User: What surface does this minibinder cover on the DUF7793 domain-containing protein from Saprospira?

Target: MRTEIQLKKSLLYMDEQTEILVQRVGQGAYLEAEDSLEWIEAAYQIRGSQPLYFLADMRGLRGQSKEARRVSGEKDPRLNIAAGAGLINNGASKILGNFMLSLNKISHPIRLFTNEQEAIDWLLEIKKKNGH

Starting binder: DIKLSKRELEIYQALLNEVRAMKASGKLSKKEKKAILKRTIRRARRVSPKLGEVVEDVLREFIEDLDQ

Structure prediction before any mutation:
């Protein structure tokens, strides 16, 4: 059984076997600043201040505003993000580049993948190395 | 959207991570940051025209933000 929260433009759930927080961005979603804040609050409700490993499935993403990128790139003091993986399509390279560069204040590992299992394996590898 | 080969995507991610590390340092002047960004675009162009186009497009917004 998994904890799920339906956000306005994404499904968010914790995979109980891996303890990876998964975000499935809705097809054609355009993210605004309020969507970034919504994710932050939901992640805190699910995980609290425990170490958080997340997979953001952005294959359906159409774009995001500059302000949404700024909000996502700021460290929220309530969250303890240890690593993040982004799942992308090849044809969204510019959108994802803008996303990656907005994360300039983030000190934890973040990596992009086109294959979901590779992203999960990478997160689990880091999780094991951190003793989590 | 510009589709990149697997090799081009790996280089793209590496270049983006270098830029993120530069932004996180907090030790560089605006002039120094712009110089590094322009060199990064040139490096991407040497790899391929497609990668150069993507990197320039992405970094142009950041360069413009430094001017403000």

Advisor: It lies along a largely hydrophobic target helix and the neighbouring strand, mainly using its first and third helices. All structures and outcomes here are computed, not measured.

User: Each step mutates the running best binder. What about Y to T at position 12, Q to Y at 13 and A to S at 24?

Advisor: The variant ranks lower. Originally, Y12 hydrogen-bonds to the backbone of target S93 and G97, Q13 bonds to that of target L112, and A24 grazes target N104. The variant has no reliable placement, possibly because those bonds are disrupted.

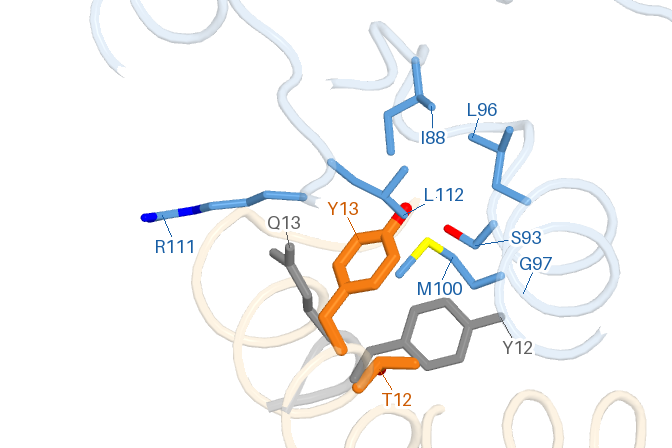
Y to T at 12 and Q to Y at 13, overlaid near target G97 and L112, with old side chains gray, new ones orange and target residues blue. Only one of the repeated predictions is pictured each time, with dashes for its possible hydrogen bonds; the text follows the consensus of the predictions, so the two can differ.

User: K to Q at position 23?

Advisor: The ranking is essentially unchanged, so the starting design stays. Glutamine still rests against target N104 but loses lysine's hydrogen bond to the target L101 backbone, suggesting that bond matters little.

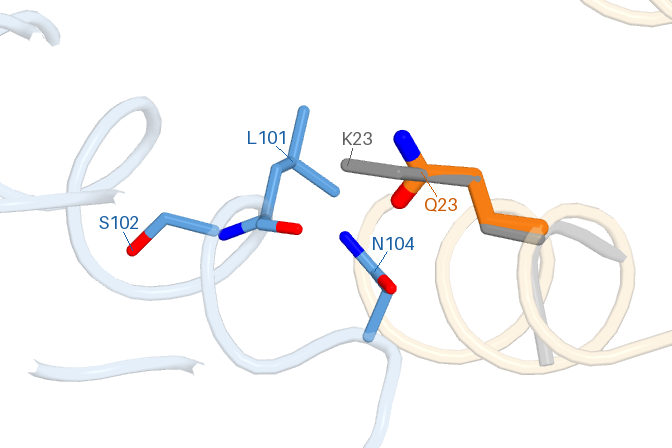
K to Q at 23, beside target L101 and N104.

User: Q to N at position 13?

Advisor: This ranks higher and becomes the running best. The shorter amide keeps its contact with target R111 and its bond to the L112 backbone, and now also nestles against L112, perhaps fitting the strand more closely. Binder I2 gains a backbone bond to target A92, while Y12 loses its bond to target G97.

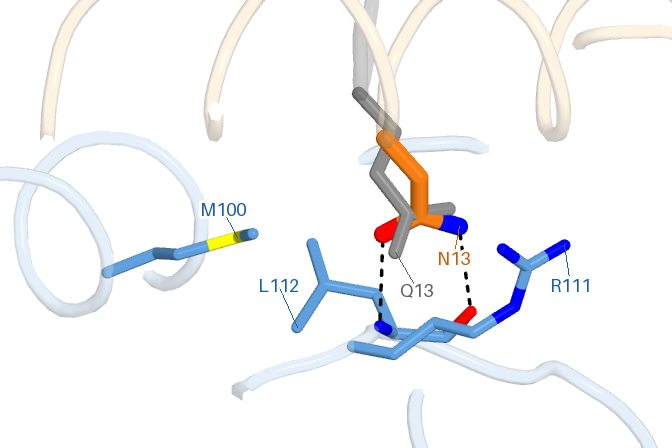
Q to N at 13, beside target R111 and L112.

User: L to A at position 9, E to L at 10 and V to I at 58?

Advisor: The modelled interface deteriorates. Positions 9 and 10 lose their faint contacts with the target strand, while I58 meets target K94, G97 and L101 just as valine does. Binder I2 loses its new backbone bond, which may contribute.

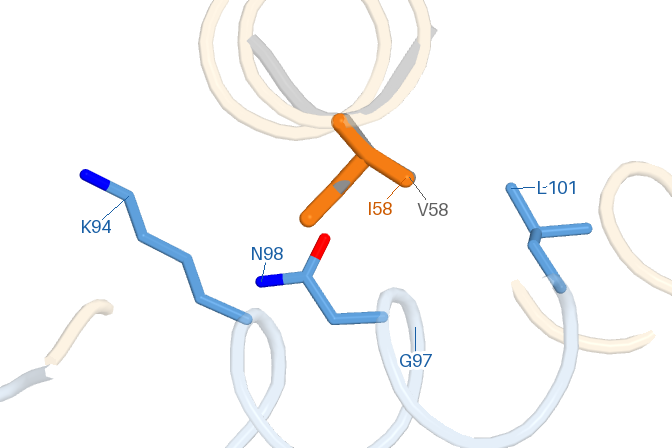
V to I at 58, near target K94, G97 and L101.

User: L to Y at position 4?

Advisor: It underperforms badly in silico. Leucine in this binder loop sits against target A92, and with tyrosine no dependable pose emerges. The larger, more polar ring may not fit there.

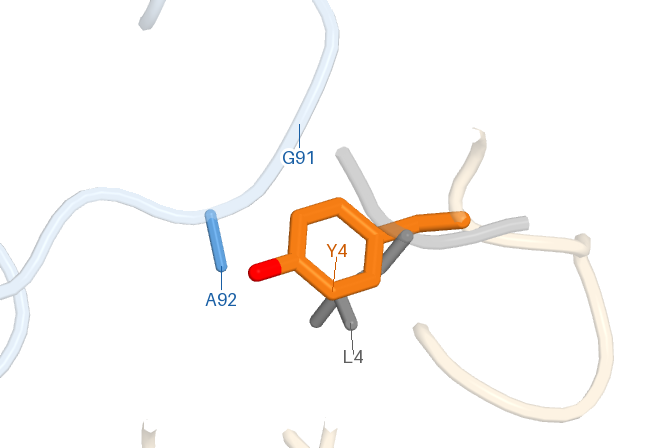
L to Y at 4, overlaid near target G91 and A92.

User: K to Y at position 23, V to P at 58 and F to L at 62?

Advisor: The modelled interface improves, and all three carry forward. The binder shifts, with Y23 lying against target L103 and N104. In the third helix, P58 trades target K94 for M100, and L62 reaches target L101 where phenylalanine has no stable contact. Better hydrophobic coverage is a plausible reason, though no single mutation can take the credit.

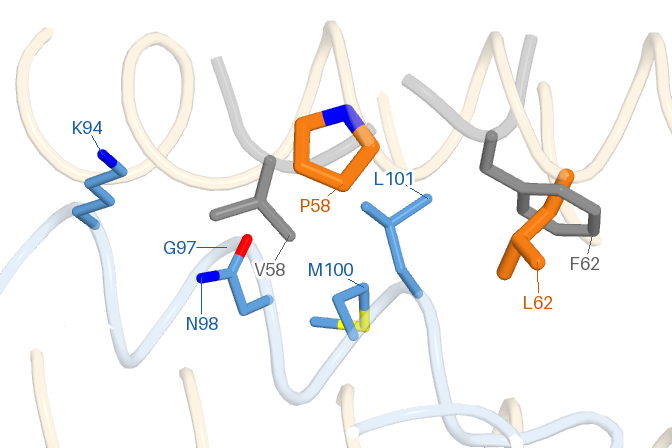
V to P at 58 and F to L at 62, near target M100 and L101.

User: L to Q at position 4, N to L at 17 and R to T at 20?

Advisor: This step ranks far lower. In the running best, L4 touches target L96, while N17 and R20 bond to the target backbone at I110 and H108. The variant cannot be placed reliably, perhaps because it disturbs both hydrophobic packing and polar anchoring.

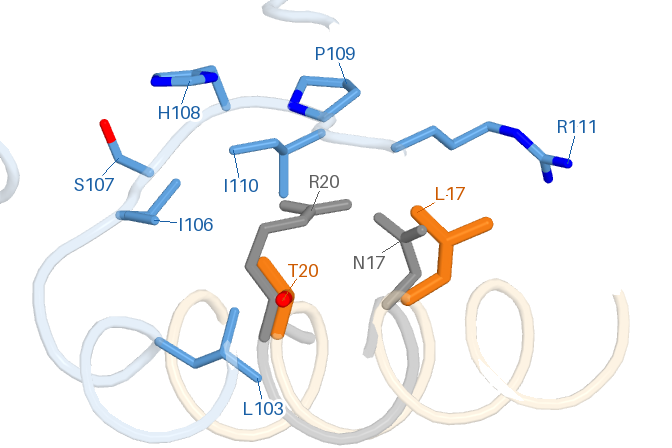
R to T at 20 and N to L at 17, overlaid near target H108 and I110.

User: L to P at position 9, N to H at 13 and N to M at 17?

Advisor: The design underperforms severely in silico, leaving its pose uncertain. Beforehand, L9 contacts target F113, and both asparagines bond to the target strand's backbone. Proline may distort the first helix, and methionine cannot reproduce an amide's hydrogen bonding.

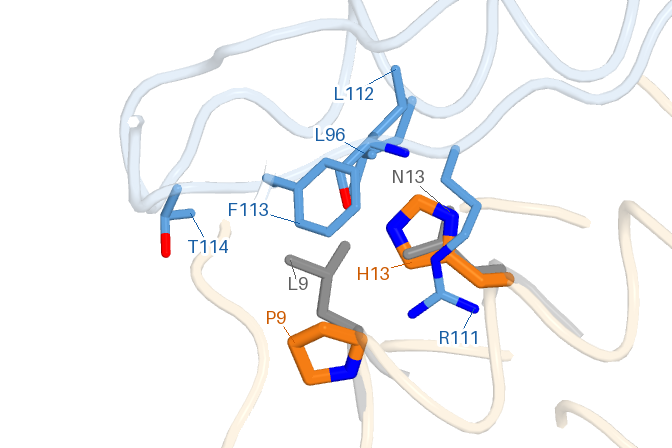
N to H at 13 and L to P at 9, overlaid near target L112 and F113.

User: L to M at position 9, Y to L at 12 and Y to V at 23?

Advisor: That ranks lower. The binder sits differently: positions 9 and 12 leave target F113, L96, M100 and L112 for the area around A92 and I95, and V23 only brushes target L103. The tyrosines may help hold the earlier arrangement.

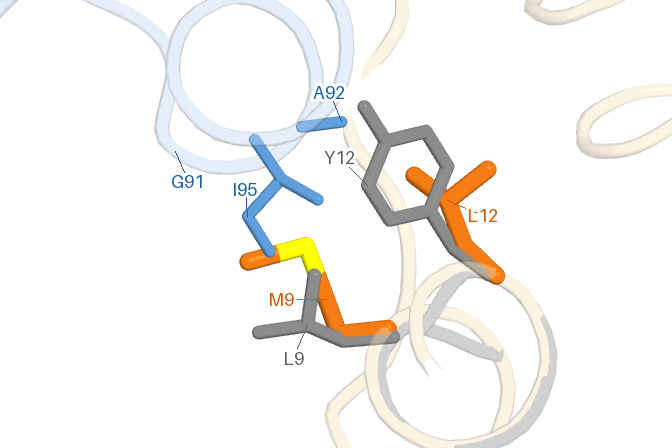
Y to L at 12 and L to M at 9, near target G91, A92 and I95.

User: L to P at position 16, V to A at 19 and R to K at 20?

Advisor: The modelled interface deteriorates sharply, with no trustworthy pose. In the running best, L16 sits among target F99, M100, L103 and I110, V19 meets target L103, and R20 bonds to target H108. A mid-helix proline and a smaller alanine probably undermine this central packing, while lysine may not replace arginine's bond.

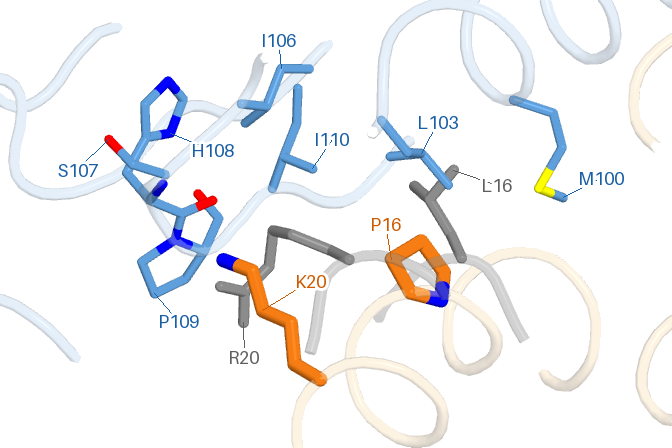
L to P at 16 and R to K at 20, overlaid near target M100, L103 and H108.

User: I to V at position 2, N to R at 13 and P to S at 58?

Advisor: The result ranks much lower. The pose shifts, and R13 loses the bond to target L112 while bringing positive charge close to target R111, a likely repulsion. V2 lets go of target S93, and S58 gains hydrogen bonds but gives up target M100 and L101.

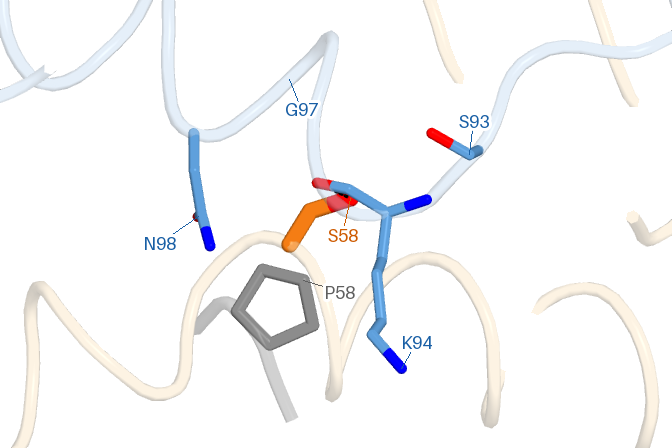
P to S at 58, near target K94, G97 and N98.

User: D to S at position 1, K to E at 3 and N to D at 17?

Advisor: This outperforms the running best in silico and replaces it. D17 exchanges a bond to the target I110 backbone for a salt bridge with target R111. S1 settles against target G91, and E3 retains contact with target N90 and G91. The charge pairing may explain the gain, but it is not tested alone.

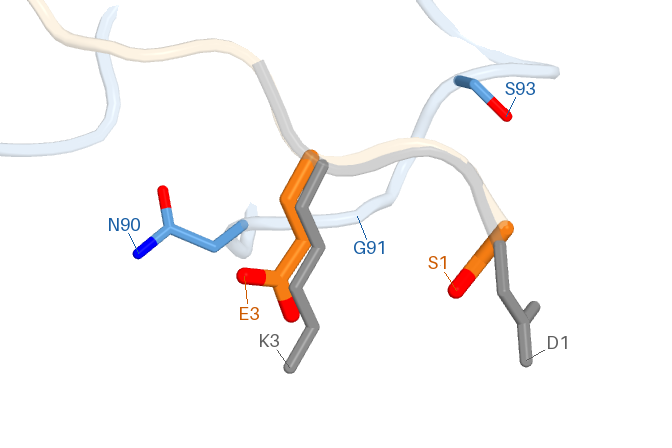
K to E at 3 and D to S at 1, near target N90, G91 and S93.

User: I to T at position 2, E to Y at 3 and R to Q at 20?

Advisor: It ranks far lower. T2 loses isoleucine's packing and backbone bond with target S93, possibly loosening the binder's loop, while Y3 keeps the existing contacts. Q20 bonds to the target backbone at H108 and I110, but its packing moves from target H108 and P109 to L103.

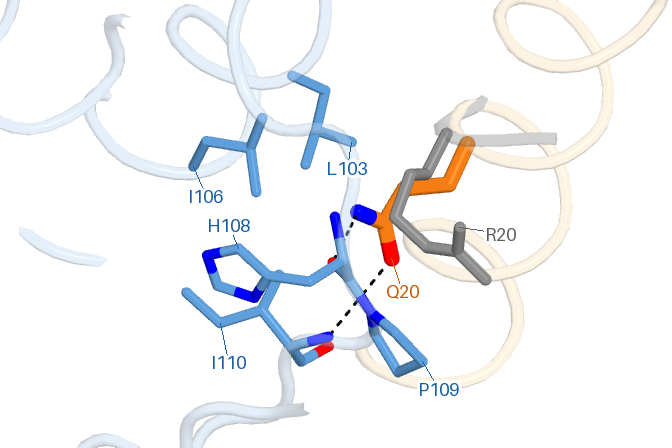
R to Q at 20, near target L103, H108 and I110.

User: V to L at position 19, V to L at 54 and L to F at 59?

Advisor: Here the modelled interface deteriorates greatly. L54 adds target S93 and F59 keeps target M100, but binder residues 19 and 58 both lose M100. The extra bulk may pry apart a close fit.

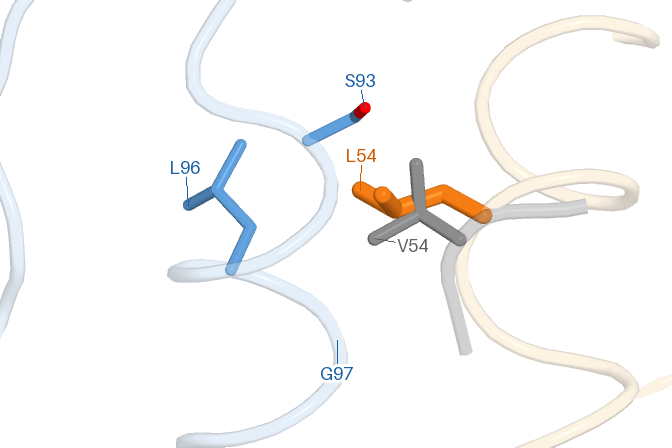
V to L at 54, near target S93, L96 and G97.

User: And V to L at position 54 alone?

Advisor: It underperforms in silico, though less severely. Leucine keeps valine's contact with target L96 and adds S93, so the contacts do not explain the decline. The previous step's larger drop presumably involves position 19, 59 or both.

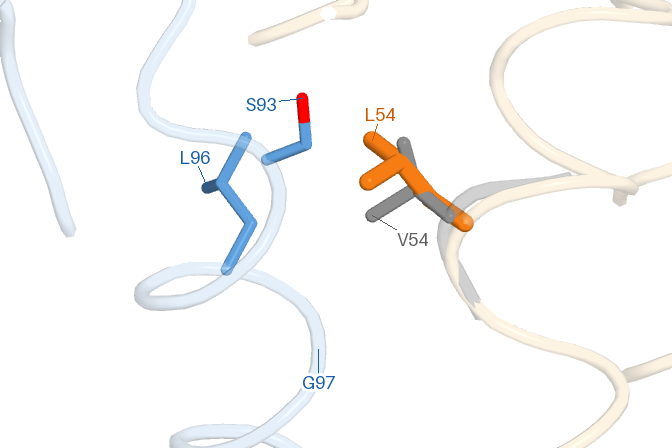
V to L at 54, beside target S93 and L96.

User: Y to F at position 12, D to N at 17 and L to F at 62?

Advisor: This combination ranks much lower. Lacking a hydroxyl, F12 loses the bond to the target L96 backbone, and it also leaves target L112. N17 swaps the salt bridge for its former backbone bond, and F62 leaves target L101 for L103. Any of these could contribute.

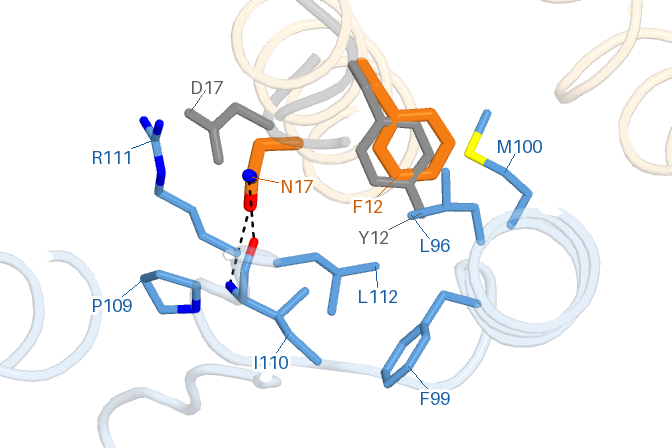
Y to F at 12 and D to N at 17, near target L96, I110 and R111.

User: L to Y at position 9?

Advisor: It ranks about level, so leucine stays. Tyrosine leaves target F113 for I88, L96 and T114 and hydrogen-bonds to target N90, apparently an even exchange.

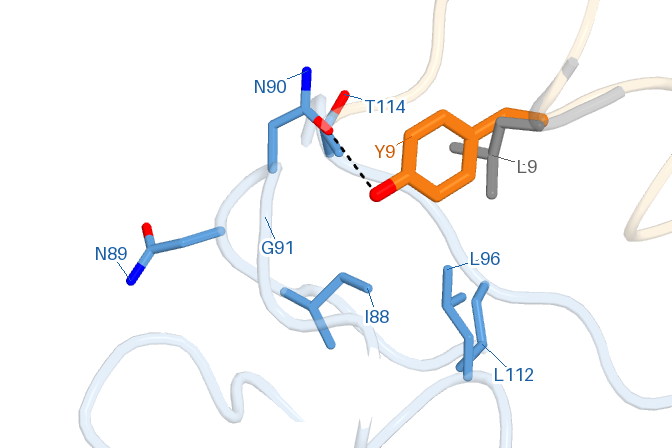
L to Y at 9, near target I88, N90, L96 and T114.

User: Which design is best overall?

Advisor: The one carrying S1, E3, N13, D17, Y23, P58 and L62, which ranks far higher than the start and has a confidently predicted interface.

Its sequence: SIELSKRELEIYNALLDEVRAMYASGKLSKKEKKAILKRTIRRARRVSPKLGEVVEDPLRELIEDLDQ

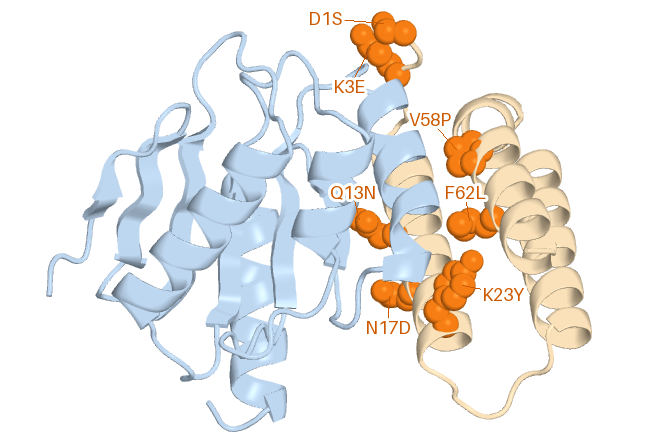
The final complex, with the target pale blue, the binder pale orange and mutated side chains as orange spheres.

User: What does this target want from a binder?

Advisor: The predictions favor a close hydrophobic fit over target L96, M100, L101 and L103, supplied by binder L4, L16, V19, V54, P58, L59 and L62, with tyrosines at 12 and 23. Along the target strand and adjoining loop, they favor polar partners: a short amide at 13 for the L112 backbone, an acid at 17 for R111, and arginine at 20 for the H108 backbone. Binder I2 holds target S93, and position 9 accepts leucine or tyrosine.

They disfavor tyrosine at 4 and leucine at 54, each tested alone. Less certainly, since the mutations come in groups, they argue against proline in the first helix, positive charge facing target R111, and extra bulk around target M100.